Researcher: The surface to be covered is a patch of helices, strands and loops on the ribosomal processing cysteine protease Prp from Sporolactobacillaceae. The binder is a nanobody.

Target sequence: MIQVQVKRTHERELQTVTITGHAEAGPYGYDLICAGVSAVTFGAVNAVEELCGVALDIEQSEDGGYLSCSIPESIQNNSREQVTLLLEGMLSSLRTIEASYSEHIQVNDRQGGGKRA

Starting nanobody: QVQLVESGGGVVQPGRSLRLSCAASGSTSIINIMGWYRQAPGKQRELVASIFVGSGITNYADSVKGRFTISRDNSKNTMYLQMNSLKPEDTAVYYCYARTFDFRPGGFALELHYWGQGTQVTVSS

Folding the sequences together gives this model.
Amino acid sequence: MIQVQVKRTHERELQTVTITGHAEAGPYGYDLICAGVSAVTFGAVNAVEELCGVALDIEQSEDGGYLSCSIPESIQNNSREQVTLLLEGMLSSLRTIEASYSEHIQVNDRQGGGKRA
Amino acid sequence: QVQLVESGGGVVQPGRSLRLSCAASGSTSIINIMGWYRQAPGKQRELVASIFVGSGITNYADSVKGRFTISRDNSKNTMYLQMNSLKPEDTAVYYCYARTFDFRPGGFALELHYWGQGTQVTVSS
């Protein structure tokens, strides 16, 4: 099972998204879930750099069972808002996958996205 | 594997221009970003310019905006950095950089980073 863990600051601002595990989906057909998660996640990482000019802090294992992306602490506040929006979009896409494949992926985000007025 | 080879470095007077080239070879079809970094003595390596292979969108460090232009020739797998109005503070070793994503069965995609050997640019009176 793939686990998506979301870490937020005290003020509920997105800080880190960590993705671990494997779909454990058996033969062919189940690689689609890992491929989908990869496309959504790295698509968002690239969009952050392309559109906001910000490189996320990326850690990953060589065996492909661990990926972590974090917003760098040196980021300016206005850039942080744009980066956060793109990463919240990534989480929305991962939840869409979870809704159809709940036995293979779980998104753990107690606080959810965005600020409340 | 991706191999990157820089050329075009040298010694020039302030206000002059240089054009750096980076030829990419090997498994180039999975390259998603190319760019230039530089490292001056005693400083950390810093991004100068980047270009997204698919969209062609470019990003520049503030210190070079309006003076440097990154471009790519898709037919030759070659990237260029046109450096105009050079200043002594542009003196550094310039590195070609590429980033790839490798989609793999049974796991998450792997992001890989490739660097050239570097080419020296010296701007001095």

Modeller: Every structure and binding outcome here is a computer prediction, not a measurement. Numbering runs sequentially along each chain, without an antibody scheme. Each round alters the incumbent, the best nanobody so far. The starting design has no reliable pose.

Researcher: How would you label E to M at position 111, in CDR3?

Modeller: Beneficial, by prediction. A pose emerges with M111 against target F42 and I58, its backbone hydrogen-bonded to target Q60. That greasy patch probably suits methionine better than a charged glutamate. This becomes the incumbent.

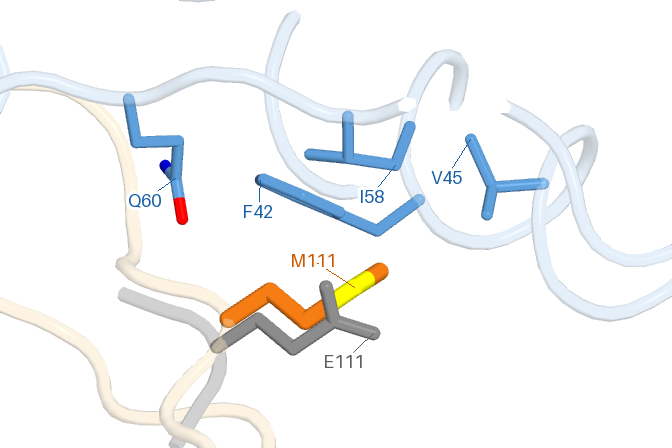
E to M at position 111 near target F42, I58 and Q60, with the old side chain gray, the new one orange and the target blue. Here and below, any dashes link polar atoms that lie close in one sampled model; the text goes by what most predictions agree on, which may be fewer bonds.

Researcher: Good or bad: F to R at position 52, N to K at 59 and R to K at 104?

Modeller: Very bad, the model predicts. F52 lay against target N46, E49 and E50, N59 grazed E49 and G53, and R104 bonded to the target's E62 backbone. Now no reliable pose remains, despite added positive charge facing acidic residues. Losing the aromatic ring may matter, but it isn't tested alone.

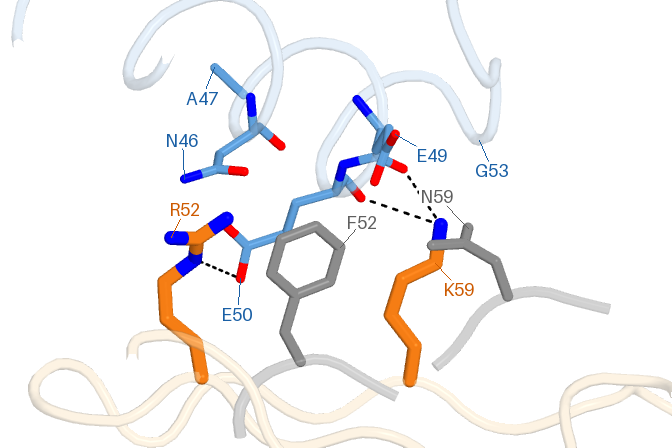
F to R at position 52 and N to K at 59, near target N46, E49 and E50.

Researcher: What happens with G to N at position 107, F to N at 108 and L to F at 110?

Modeller: Predicted binding decreases. F108 nestled among target I2, I19, C34, V37 and G64, whereas asparagine only skims the site. N107 makes light contact, as glycine did, and F110 presses closer on the target's Q60 to G64 stretch. Lost hydrophobic packing at 108 is a plausible cause.

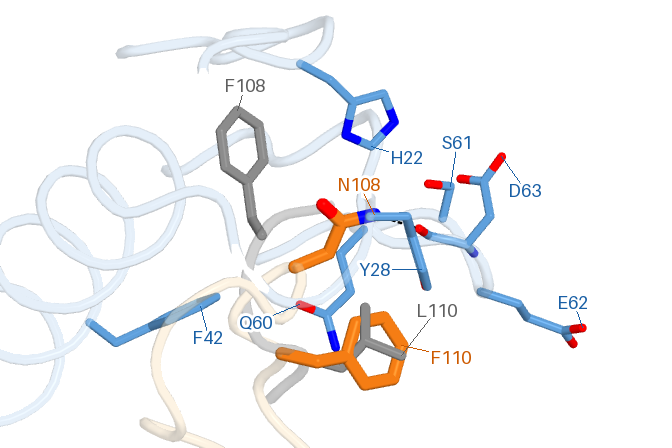
F to N at position 108 and L to F at 110, near target H22, Q60 and E62.

Researcher: Your label for I to V at position 57 with G to A at 107?

Modeller: Computed as beneficial, and both are kept. V57 rests on target E50 as isoleucine did. A107 brushes target C34 and S38, where glycine brushed A23, C34 and G64. Alanine may stiffen the loop, but the contacts offer no clear explanation.

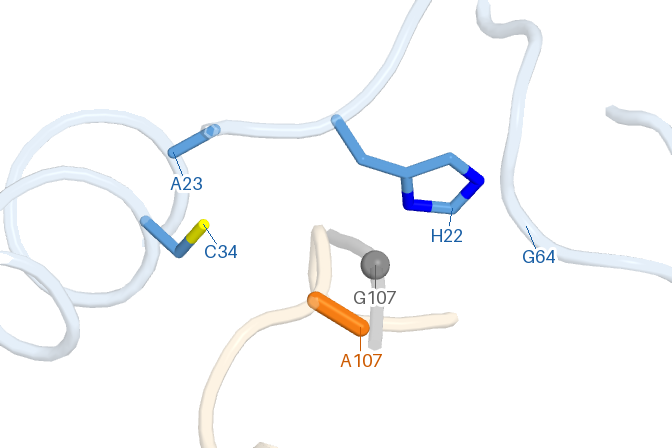
G to A at position 107, near target A23, C34 and G64.

Researcher: Good or bad: R to L at position 99, F to I at 108 and M to Y at 111?

Modeller: Bad, in the prediction. Leucine cannot replace R99's hydrogen bond to target N46 or its salt bridge with E49. I108 makes only glancing contacts where phenylalanine packed on target I19 and V37. Y111 keeps methionine's contacts and adds target V45, so I suspect the other two.

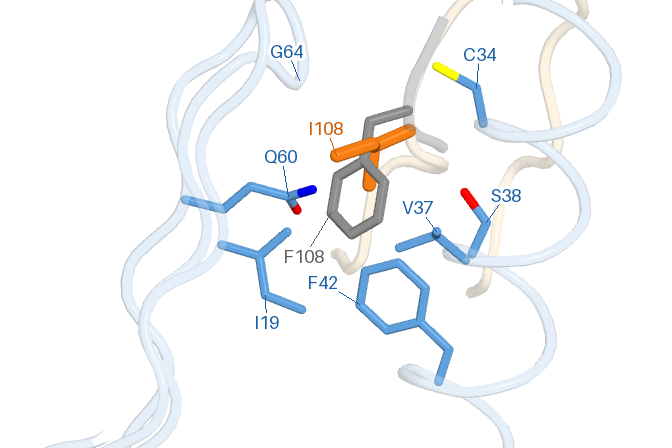
F to I at position 108, near target I19, V37 and F42.

Researcher: What does F to L at position 108 do alone?

Modeller: Binding is expected to increase, giving a new incumbent. Leucine keeps target V37 and trades I19 for I2. It stays hydrophobic, and its smaller shape may fit this pocket more easily.

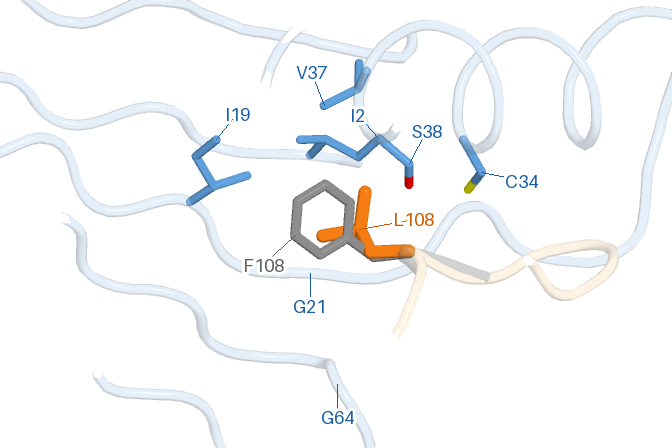
F to L at position 108, near target I2, I19 and V37.

Researcher: How do you rate M to E at position 34, L to I at 110 and H to D at 113?

Modeller: Detrimental, as modelled. Positions 34 and 113 have no stable target contact before or after, while I110 adds target D63 to G64. Nanobody N59 gains a bond to the target's E49 backbone, but R99 loses its bond to N46. This round cannot assign the blame.

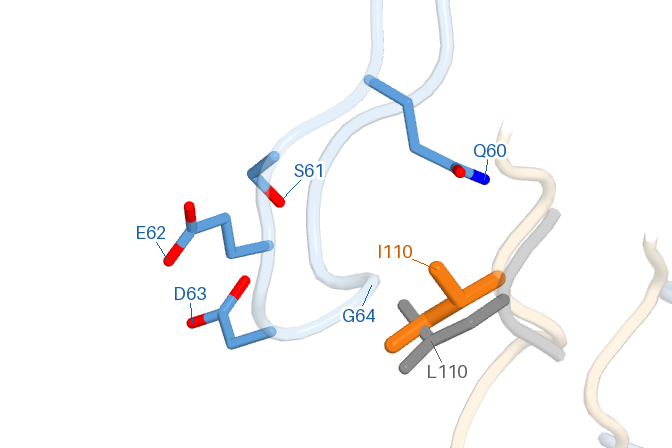
L to I at position 110, near target D63 and G64.

Researcher: Good or bad: T to V at position 28, I to V at 33 and L to F at 108?

Modeller: Predicted to be bad. Position 28 stays off the target, and V33 loses a faint touch on target N46 and E49. F108 reaches more of the pocket, yet nanobody N32, R104 and L110 lose their holds on target N46, D63 and G64. A fuller pocket may come at the expense of contacts elsewhere.

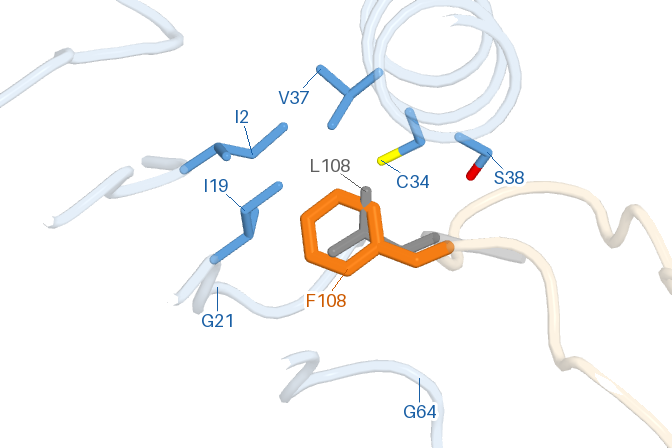
L to F at position 108, near target I2, I19, C34 and V37.

Researcher: What happens with H to D at position 113 alone?

Modeller: Predicted binding drops sharply, though neither residue holds the target. CDR3 contacts rearrange: G106 switches its backbone bond from target D31 to H22, R104 and P105 pick up target E62 and G29, and L110 leaves G64. The effect seems indirect, perhaps through loop shape.

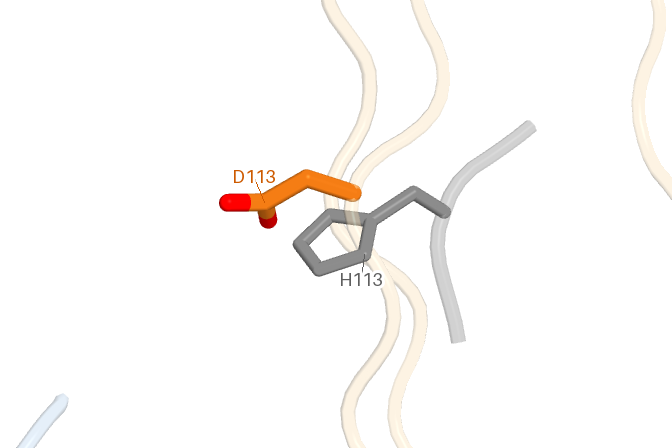
H to D at position 113, with no target residue close enough to draw.

Researcher: And your label for L to I at position 110 alone?

Modeller: Neutral, by prediction, so the incumbent stays. Isoleucine keeps target G64 and adds Q60, but nanobody A109 loses its backbone bond to Q60. The two may cancel.

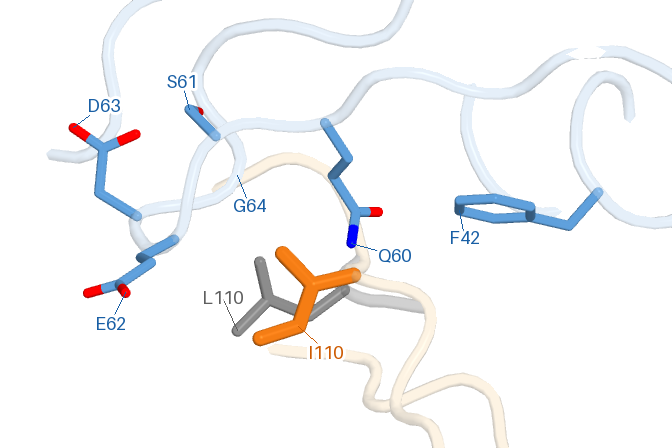
L to I at position 110, near target Q60 and G64.

Researcher: Good or bad: S to D at position 55 with A to M at 107?

Modeller: Bad, the model says. S55 hydrogen-bonded to target E50, and aspartate instead puts a negative charge beside it, a likely repulsion. M107 makes only light contact, as alanine did, now with target C34 and D63. Nanobody N32 also loses target N46.

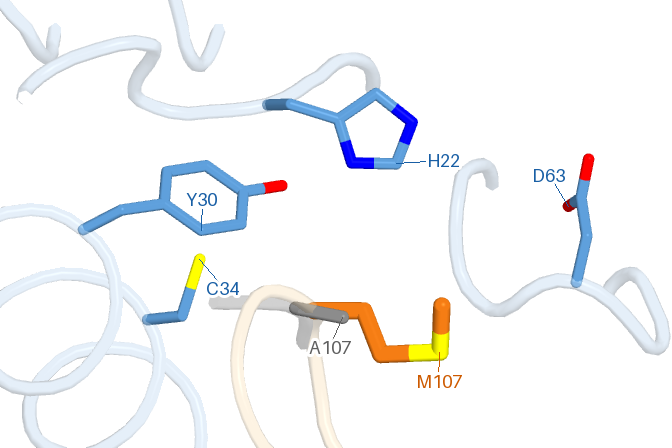
A to M at position 107, near target C34 and D63.

Researcher: What follows from I to S at position 30, M to E at 34 and L to I at 110?

Modeller: Predicted binding increases, and all three carry forward. I110 sits on target D63 as well as G64. Nanobody G106 gains a backbone bond with target E24 and L108 reaches T20, though A109 loses Q60. Positions 30 and 34 stay off the target and I110 was neutral alone, so the gain may be indirect.

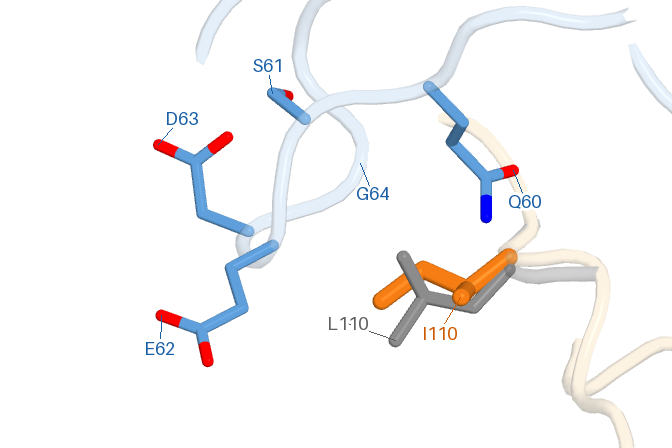
L to I at position 110, beside target E62, D63 and G64.

Researcher: Your label for G to L at position 106, A to W at 107 and A to S at 109?

Modeller: Strongly detrimental, as computed. The pose shifts. W107 leaves alanine's spot on target A23 and reaches I2 and V37, while L108 loses I2 and T20. L106 forfeits the bond to target E24, and S109 gives up S38 and F42. Extra bulk probably displaces the loop.

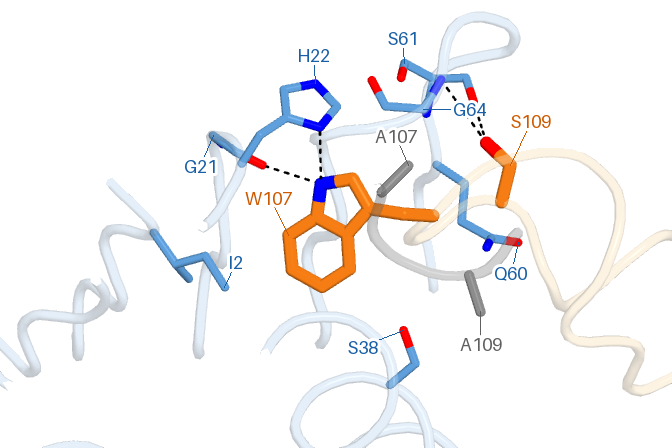
A to W at position 107 and A to S at 109, near target I2, H22 and S38.

Researcher: Good or bad: I to V at position 33, I to L at 110 and M to K at 111?

Modeller: Predicted to be very bad. V33 loses its light contacts, and L110 moves from target D63 and G64 to E62. K111 retains target F42 and Q60 but brings charge to a greasy patch, which may be costly. Nanobody F52, G106 and A107 also lose target N46, E24 and A23, despite new backbone bonds nearby.

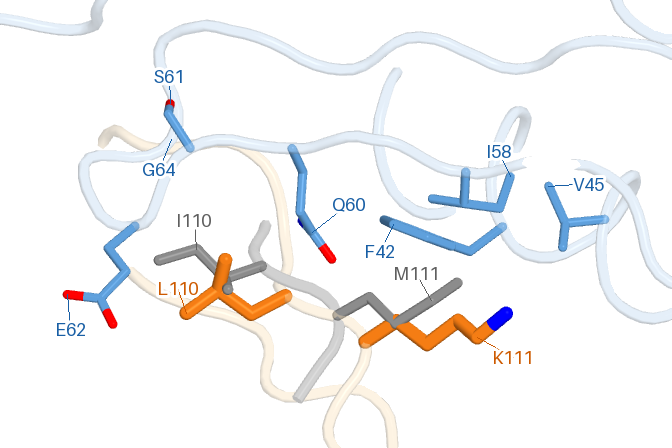
I to L at position 110 and M to K at 111, near target F42, Q60 and E62.

Researcher: What does L to H at position 108 do?

Modeller: Binding decreases in the model. Histidine trades target I2 and T20 for I19, S38, F42 and L67, and bonds to T41 and G64. But nanobody N32, G106 and A107 lose target N46, E24 and A23. A polar ring seems a poorer fit, despite its new bonds.

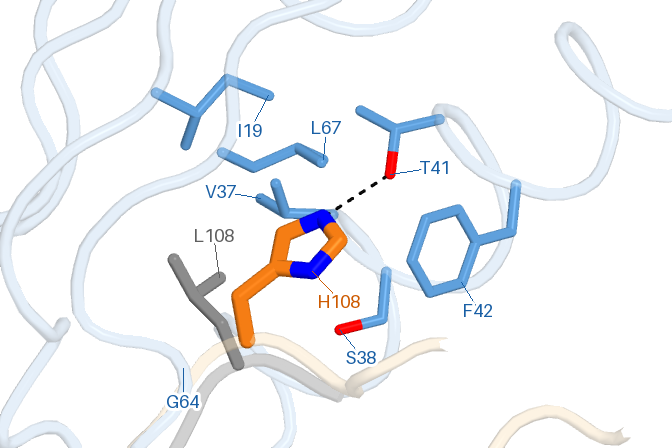
L to H at position 108, near target V37, T41 and F42.

Researcher: How would you label A to L at position 107?

Modeller: Detrimental, by prediction. Leucine lies on target H22 instead of A23. Neighbouring L108 exchanges target I2 and T20 for C34, and N32 loses N46. The larger side chain probably nudges the loop out of place.

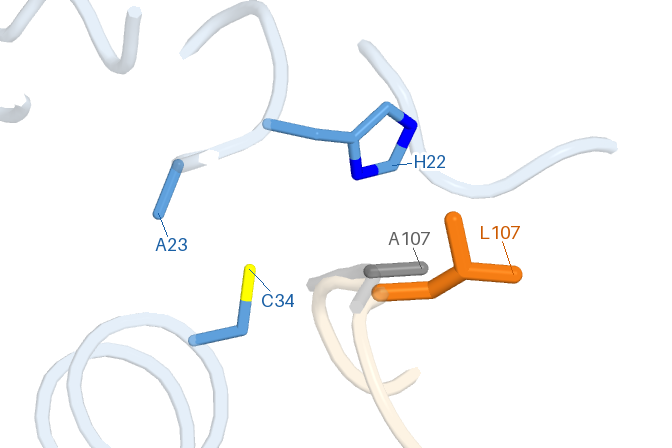
A to L at position 107, near target H22, A23 and C34.

Researcher: Which design comes out best overall?

Modeller: The round twelve incumbent, with a confidently modelled interface and far better predicted binding than the start. It carries S30, E34, V57, A107, L108, I110 and M111.

Final nanobody: QVQLVESGGGVVQPGRSLRLSCAASGSTSSINIEGWYRQAPGKQRELVASIFVGSGVTNYADSVKGRFTISRDNSKNTMYLQMNSLKPEDTAVYYCYARTFDFRPGALAIMLHYWGQGTQVTVSS

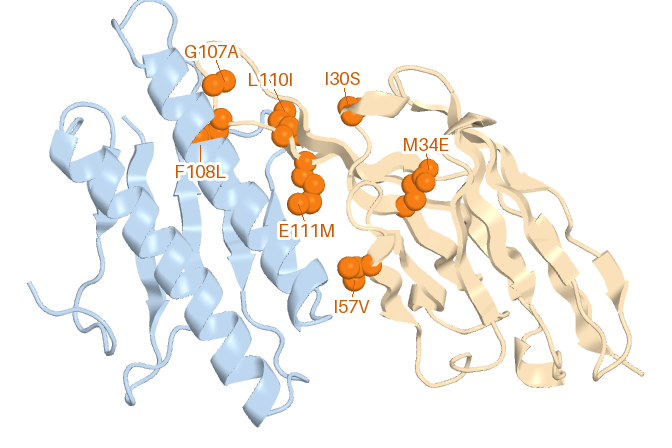
The final complex, with the target pale blue, the nanobody pale orange and side chains that differ from the start as orange spheres.

Researcher: So what does this target want?

Modeller: The predictions favor hydrophobic CDR3 side chains of the right size: leucine at 108 against target I2, T20 and V37, methionine at 111 on F42, and a small alanine at 107 on A23. F101, F103 and A109 cover the target helix from S38 to N46, I110 and R104 meet its loop at D63, and G106 bonds to E24. Around target N46, E49 and E50, the favored design has polar N32, R99 and S55, with F52 and V57 supplying packing.

The predictions argue against bulk at 107, rings or polar residues at 108, glutamate at 111 and aspartate at 113. Less certainly, they disfavor lysine at 111, an acid at 55, and replacing F52 or R99.